# Designing a minibinder for a sand fly inhibitor of apoptosis

The target is putative death-associated inhibitor of apoptosis 1 isoform x2, from Phlebotominae.

Target sequence: MSGLDLFKECDRLETFAECQIENIDRDLLAKMGFYYDPLDAVVKCKFCDLSFKIWREEYYNAVLFHRVYSPLCAIVTHQALRNVPLEVDDLTRVDYEREDVSNCDRGPNEHYIDLESRLESFTDWPVGMRTRPEDLASAGFYYSGRGDIVFCFVCGLKVNQWKITDDPFEKHAKLSRKCIFLATVKGHDYIEKILEAEVIRLHELTSQDCNEIPQNEVCSVCYMRRRTIVCVPCGHFLMCEPCSESLSKCPYCGRTLSKKIQAIIR

Starting binder: GSSSILSEERIKRTEEVVERLVEEALERASNEEERREVEELGERPLDMLRNRKPGEISQDEVMREMFELIPMYYRLKRRARR

Folding the sequences together gives this model.
């Protein structure tokens, strides 16, 4: 770390030279704001202080993990003005902005103006999802027809990987603070309160030197150890390693686990 | 699920949203024809919100009146990002 500027992607990438874990996408981690801290043997994001350990034989999807567990990170929200990317040509920037725009650029969809039309789109919503179509539709979402992917009919926000604890309005506000539908239904003050609460919560999690395990960080299965395992493919982060070894399905959504990834949230 | 009926507070809040959308769209409009279109598209929901009584307007009705303005707003907003 000495002599490196961790706001530069190239310097973040260089820190992984000391990381002996072979099965990781170092280029993607660095691109998403992560660097390797050899003293603690963890991967950290320079922009939000999210940190985790990577097991030697585990794949890690930095984009998915970053979005799920640090949705307000400047990298995730494309507001990392201090970030110096490795590839800064116009074509690379256009592709990055087009990915961002495609997440919010489904465009306004006139077919789904009416609440009833949005409700009808959920006919094939997956069985066993705890997030209810009525709540999703009320928050401006309609179903894509695939997995648990929904879109807002106004701002075009794409959301998937719904957790049991997610409130559709709150998640909408966290991910699309400028949505016109949200502004008319809930108001600007609501949106700002949700964002302020989330920033405070994330700050407390990253700055806590915790001798007790907070209820939202304790394993949802045993309630005795910290959560350390991300379920693949659903992305839910609910259990400790010992509990994950005895489960073949996600305790939240019921999907069969194809992989288990160790993560540590500081 | 039925569409919610707007309270007096929500009518006023929604009016402010529409006014802001029109203002921001006009900043991005490149000619008089676009400015005139933005103003026309904004007047429809504003006339509804200003002239209707609390309890007469549903959320679906508001979104329907605003909907032609919304794509215009996004089109103009994206132009400036380039």
């Amino acid at each position: 770390m000495s002599g490196l500027d961790l706001f530069k992607e190239c310097d973040r990438l260089e820190t992984f030279a000391e990381c002996q874990i072979e099965n990781i996408d170092r280029d993607l981690l660095a691109k998403m704001g992560f660097y390797y801290d050899p003293l603690d043997a963890v991967v950290k994001c320079k922009f939000c202080d999210l940190s985790f350990k990577i097991w030697r034989e585990e794949y890690y999807n930095a984009v998915l993990f970053h979005r799920v567990y640090s949705p307000l990170c400047a990298i995730v929200t494309h507001q990392a003005l201090r970030n110096v990317p490795l590839e800064v040509d116009d074509l690379t920037r256009v592709d990055y902005e087009r990915e961002d725009v495609s997440n919010c650029d489904r465009g306004p969809n006139e077919h789904y103006i009416d609440l009833e039309s949005r409700l009808e789109s959920f006919t094939d919503w997956p069985v066993g999802m705890r997030t209810r179509p009525e709540d999703l539709a009320s928050a401006g979402f309609y179903y894509s027809g695939r997995g648990d992917i929904v879109f807002c009919f106004v701002c075009g926000l794409k959301v998937n990987q719904w957790k049991i604890t997610d409130d559709p309005f709150e998640k909408h506000a966290k991910l699309s603070r400028k949505c016109i539908f949200l502004a008319t239904v809930k108001g600007h003050d609501y949106i700002e309160k949700i964002l302020e609460a989330e920033v405070i919560r994330l700050h407390e999690l990253t700055s806590q030197d915790c001798n007790e395990i907070p209820q939202n960080e304790v394993c949802s299965v045993c309630y005795m150890r910290r959560r350390t395992i991300v379920c693949v493919p659903c992305g839910h982060f609910l259990m400790c390693e010992p509990c994950s070894e005895s489960l073949s399905k996600c305790p939240y959504c019921g999907r069969t686990l194809s992989k288990k990834i160790q993560a540590i949230i500081r | 699920g039925s569409s919610s009926i707007l309270s007096e507070e929500r009518i006023k809040r929604t009016e402010e949203v529409v006014e802001r959308l029109v203002e921001e769209a006009l900043e991005r409009a490149s000619n008089e024809e676009e400015r005139r279109e933005v103003e026309e598209l904004g007047e429809r929901p504003l006339d509804m919100l200003r002239n209707r009584k609390p309890g007469e307007i549903s959320q679906d009705e508001v979104m329907r009146e605003m909907f032609e303005l919304i794509p215009m707003y996004y089109r103009l907003k994206r132009r400036a990002r380039r």

None of these binders has been made or tested, and all structures and binding effects are computed predictions.

## The first helix and its partners

Problem: Would G1->S, R13->N, A25->S and P71->Q be a predicted gain or loss for binding?

Solution: A gain, and this candidate becomes the current lead. Binder R13 rests against target G187, whereas the shorter N13 hydrogen-bonds to the backbone of target A183. That bond may help, though no mutation is tested alone. Binder Q71 keeps proline's contact with target P108, S1 only grazes the target, and S25 stays clear.

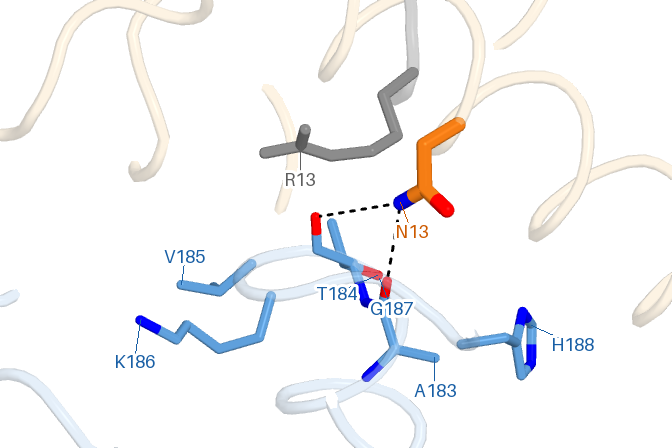
R13->N beside target A183 to H188, with the old side chain gray, the new one orange and target residues blue. Dashes in these pictures mark polar contacts in a single prediction; the text goes by what most predictions agree on, which may be fewer bonds.

Problem: Do T14->A and R20->E push predicted affinity up or down?

Solution: Neither, it seems, so the lead stays. In the binder's first helix, the small A14 gives up most of threonine's contact with target T184, while E20 gains a hydrogen bond to target H188. These changes may cancel, or both may matter little.

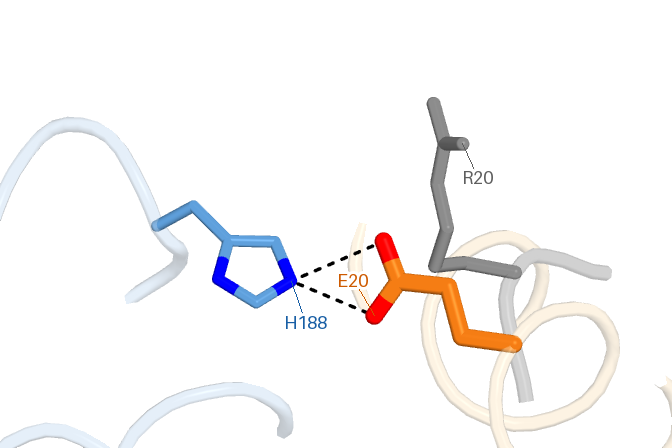
R20->E beside target H188.

Problem: After R10->Q and Q59->I, is the binder expected to bind more or less avidly?

Solution: More avidly, and both mutations join the current lead. Binder R10 hydrogen-bonds to the backbone of target K186; Q10 bonds to that of V185 instead and nestles against it. An uncharged amide may suit a spot beside a lysine better than arginine does. In helix 3, binder I59 only brushes target F181 and V185, less contact than glutamine made with V185, so the contacts do not explain any benefit from it.

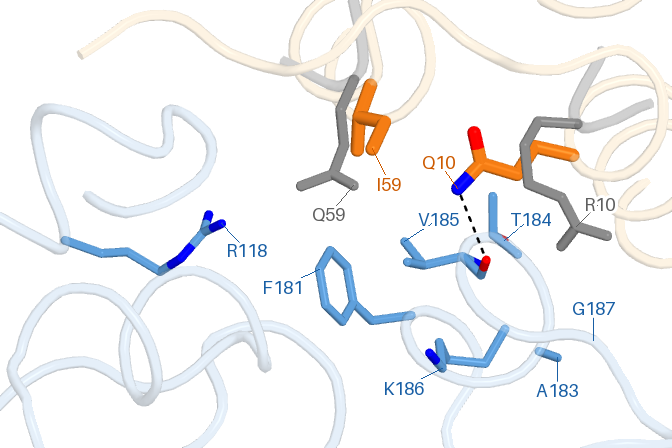
R10->Q and Q59->I near target F181, V185 and K186.

## The far end of helix 3 and the surface around target I180

Problem: Is the computed effect of A80->S and R82->Q on affinity positive, negative or null?

Solution: Null, and neither is kept. Binder position 80 is off the interface with either residue, and Q82 loses only arginine's glancing contact with target R93.

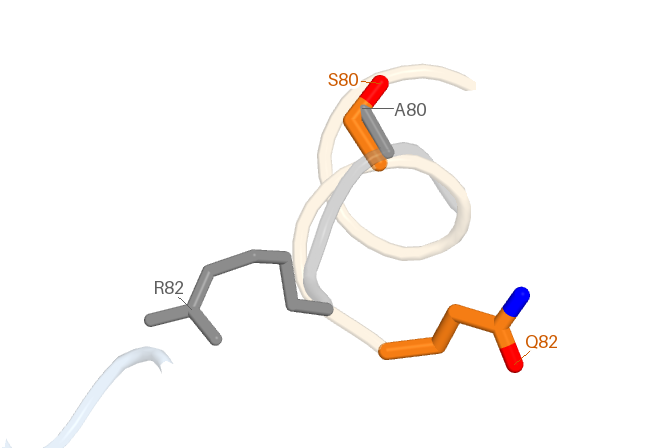
R82->Q and A80->S, with the old binder overlaid on the new pose and no target residue near enough to draw.

Problem: Would I59->R, I70->V, Y73->R and R81->Q be a gain or a loss for modelled binding?

Solution: A loss, so the lead stands. Binder I70 spans target P108, V154 and I180, but valine, one carbon smaller, misses V154. Binder R73 still meets target I180 and R59 leans on F181 and V185, putting charges against nonpolar side chains. Either the thinner packing or those charges could be costly. Binder Q81 leaves target R98.

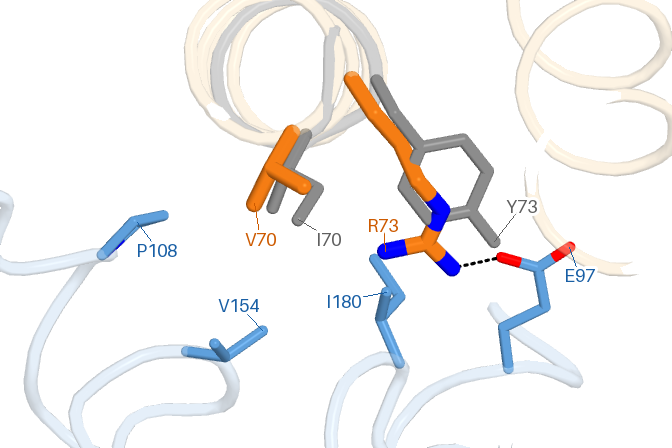
I70->V and Y73->R among target E97, P108, V154 and I180.

Problem: Which way do L21->K and Y73->F move predicted affinity?

Solution: Neither way, apparently, and the lead is unchanged. Both binder positions touch target I180 before and after. Lysine's hydrocarbon stem can plausibly stand in for leucine, and phenylalanine keeps the ring, suggesting that tyrosine's hydroxyl is dispensable.

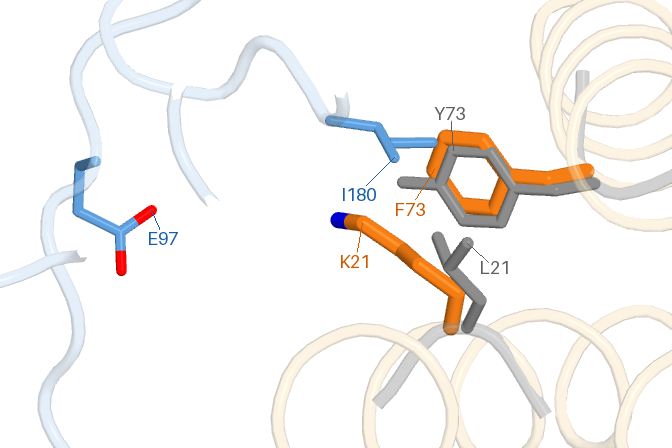
Y73->F and L21->K near target E97 and I180.

Problem: With R20->K and R79->N, does the modelled binder hold on more or less avidly?

Solution: Binding looks unchanged, so both are set aside. Binder K20 loses arginine's faint touch on target A183, and position 79 has no lasting contact either way.

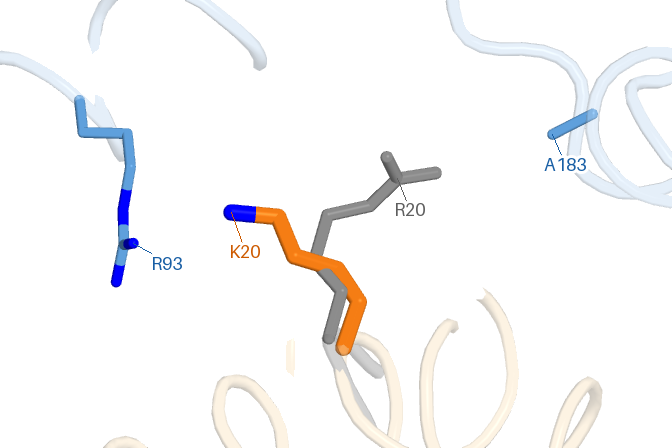
R20->K near target R93 and A183.

Problem: Do Y74->H and R81->L have a positive, negative or null effect on predicted affinity?

Solution: Null, and the lead remains. Binder Y74 reaches target E97, P108 and I180, while the smaller histidine keeps only P108. Binder L81 loses contact with target R98 but also ends a close approach of two positive charges, which might offset the lost packing.

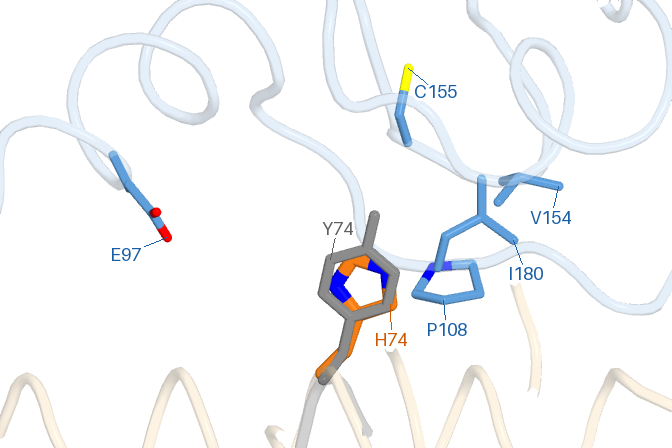
Y74->H among target E97, P108, V154, C155 and I180.

Problem: Are S2->K and Q71->L a computed gain or loss?

Solution: Neither, so they are not carried forward. Binder position 2 skims target L115 with either residue. Binder L71 sits more firmly on target P108 than glutamine does, a natural nonpolar pairing, but nearby binder F67 loses target F153.

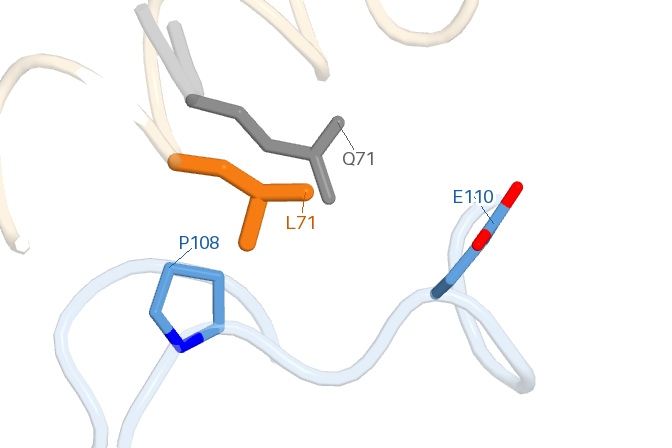
Q71->L beside target P108 and E110.

## Helix 3 opposite target I113 and D114

Problem: Would you expect I59->Q, D60->S, F67->Y and R78->T to send affinity up or down?

Solution: Down, in the prediction, and the lead holds. Binder F67 lies among target P108, N109, E110, I113 and F153. Tyrosine keeps only P108 and E110, perhaps because its hydroxyl fits this snug site poorly. Binder S60 hydrogen-bonds to target D114 but lacks aspartate's bond to the L115 backbone. Binder T78 loses target D95 and Y96, and Q59 meets F181. The binder also settles differently, making blame hard to assign.

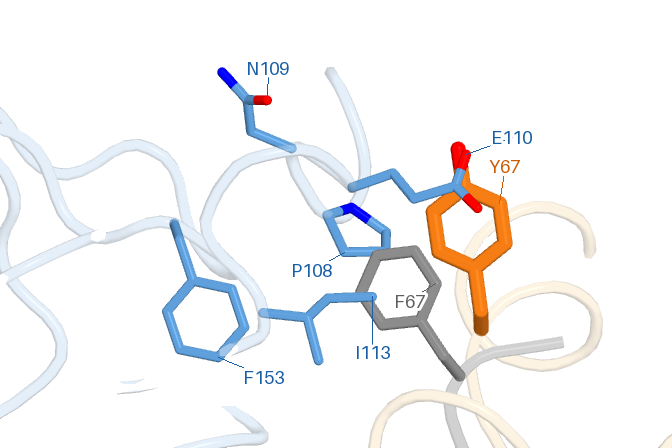
F67->Y among target P108, N109, E110, I113 and F153.

Problem: After V17->A, D60->R, R64->H and Y73->N, is predicted binding more or less avid?

Solution: Less avid, and none is kept. Binder R60 turns a like-charge pairing with target D114 into a salt bridge, but loses the L115 backbone bond. Binder H64 gives up arginine's own bridge to D114, N73 leaves target I180, and A17 trades target A183 for I180. The binder changes position, and its N13 loses target T184. The new bridge seemingly cannot repay these losses.

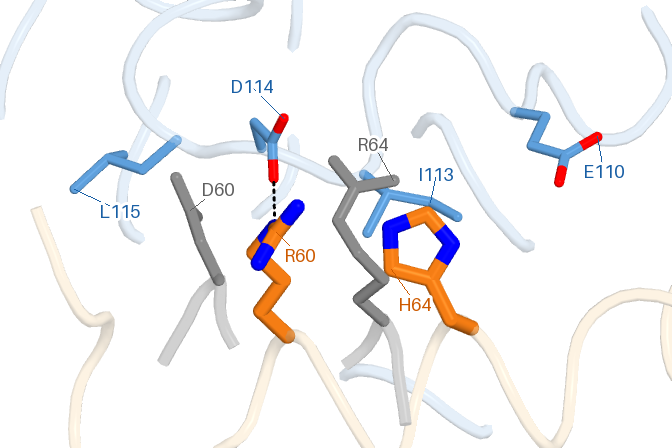
D60->R and R64->H near target E110, I113, D114 and L115.

Problem: Is the modelled effect of I59->V, M63->R, R64->Q and R78->Q positive, negative or null?

Solution: Strongly negative, so the lead stays. Binder M63 fits against target F153, F181 and T184. Arginine keeps only F181 and brings its charge near target R118. Repulsion in a site suited to a greasy side chain is a likely cause, though not an isolated one. Binder Q64 also loses the bridge to target D114, while V59 and Q78 lose contact altogether.

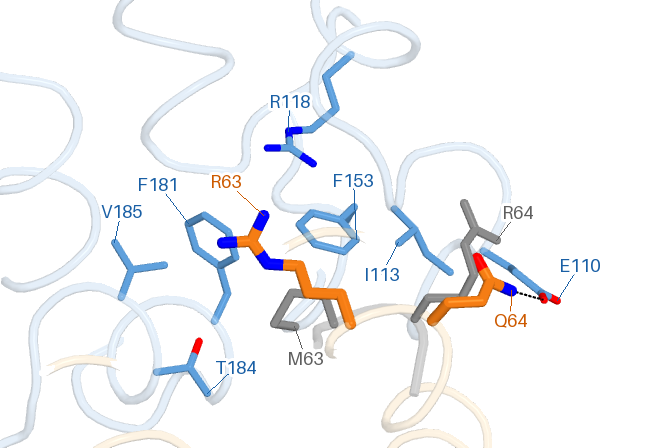
M63->R and R64->Q near target I113, R118, F153 and F181.

Problem: Would L21->I and R64->I be a gain or a loss for predicted binding?

Solution: Neither, and the lead is retained. Binder I21 touches target I180 as leucine does. Binder I64 keeps target I113 without arginine's salt bridge to D114. The bridge therefore appears dispensable here, and its loss alone is unlikely to explain the previous two outcomes.

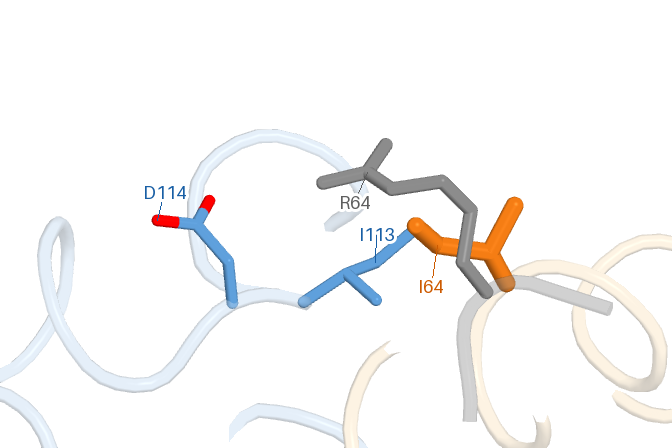
R64->I beside target I113 and D114.

## The binder's N-terminal region

Problem: Do S1->Y, N13->W, Q71->T and R81->K raise or lower computed affinity?

Solution: Neither, it seems, so none is adopted. Binder N13 hydrogen-bonds to the backbone of target T184. The bulky W13 bonds to both A183 and T184 and spreads over K186 and G187, while binder Y1 settles against target L119. Binder T71 grazes target P108, and K81 remains a positive charge near target R98. The added contacts leave the unchanged outcome unexplained.

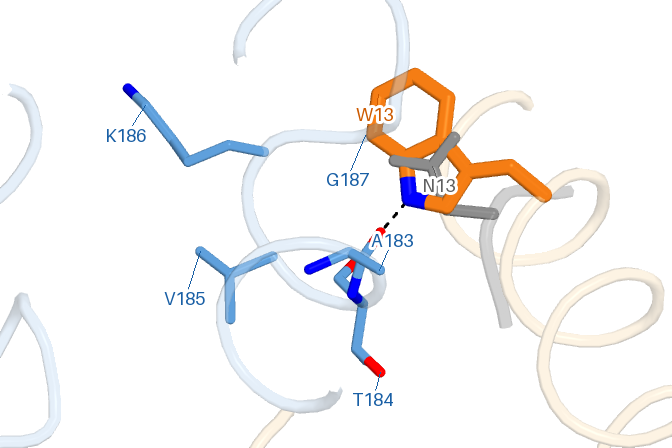
N13->W beside target A183 to G187.

## What the target wants

The best design by prediction carries G1->S, R10->Q, R13->N, A25->S, Q59->I and P71->Q.

Final binder: SSSSILSEEQIKNTEEVVERLVEESLERASNEEERREVEELGERPLDMLRNRKPGEISIDEVMREMFELIQMYYRLKRRARR

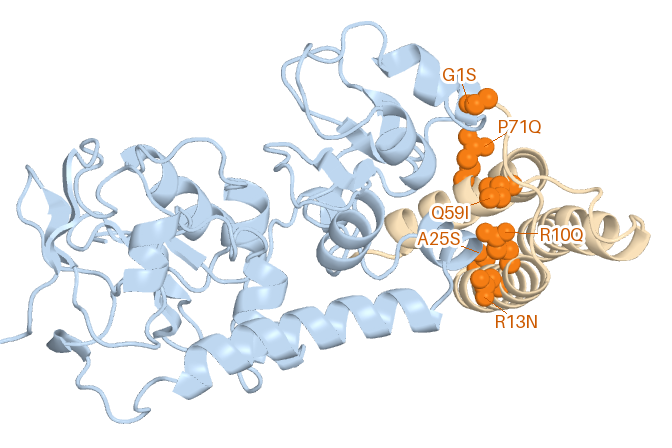
The final complex, with the target pale blue, the binder pale orange and side chains changed from the start as orange spheres.

The predictions favor a nonpolar face on binder helix 3: M63 against target F153 and F181, F67 between P108, I113 and F153, and I70 across P108, V154 and I180. Binder position 73 seems to suit an aromatic ring beside target I180. They also favor keeping binder I59, D60 with its bond to the target L115 backbone, and R78 against target D95 and Y96. On helix 1, they favor uncharged hydrogen-bonding side chains at binder positions 10 and 13, facing the backbone of target A183 to V185.

Binder positions 20, 21, 64, 71, 74 and 81 appear more forgiving. The predictions argue most against a positive charge at binder position 63, and also against tyrosine at 67, a smaller residue at 70 and polar replacements for the ring at 73. Because mutations come in groups, each of these preferences is an inference.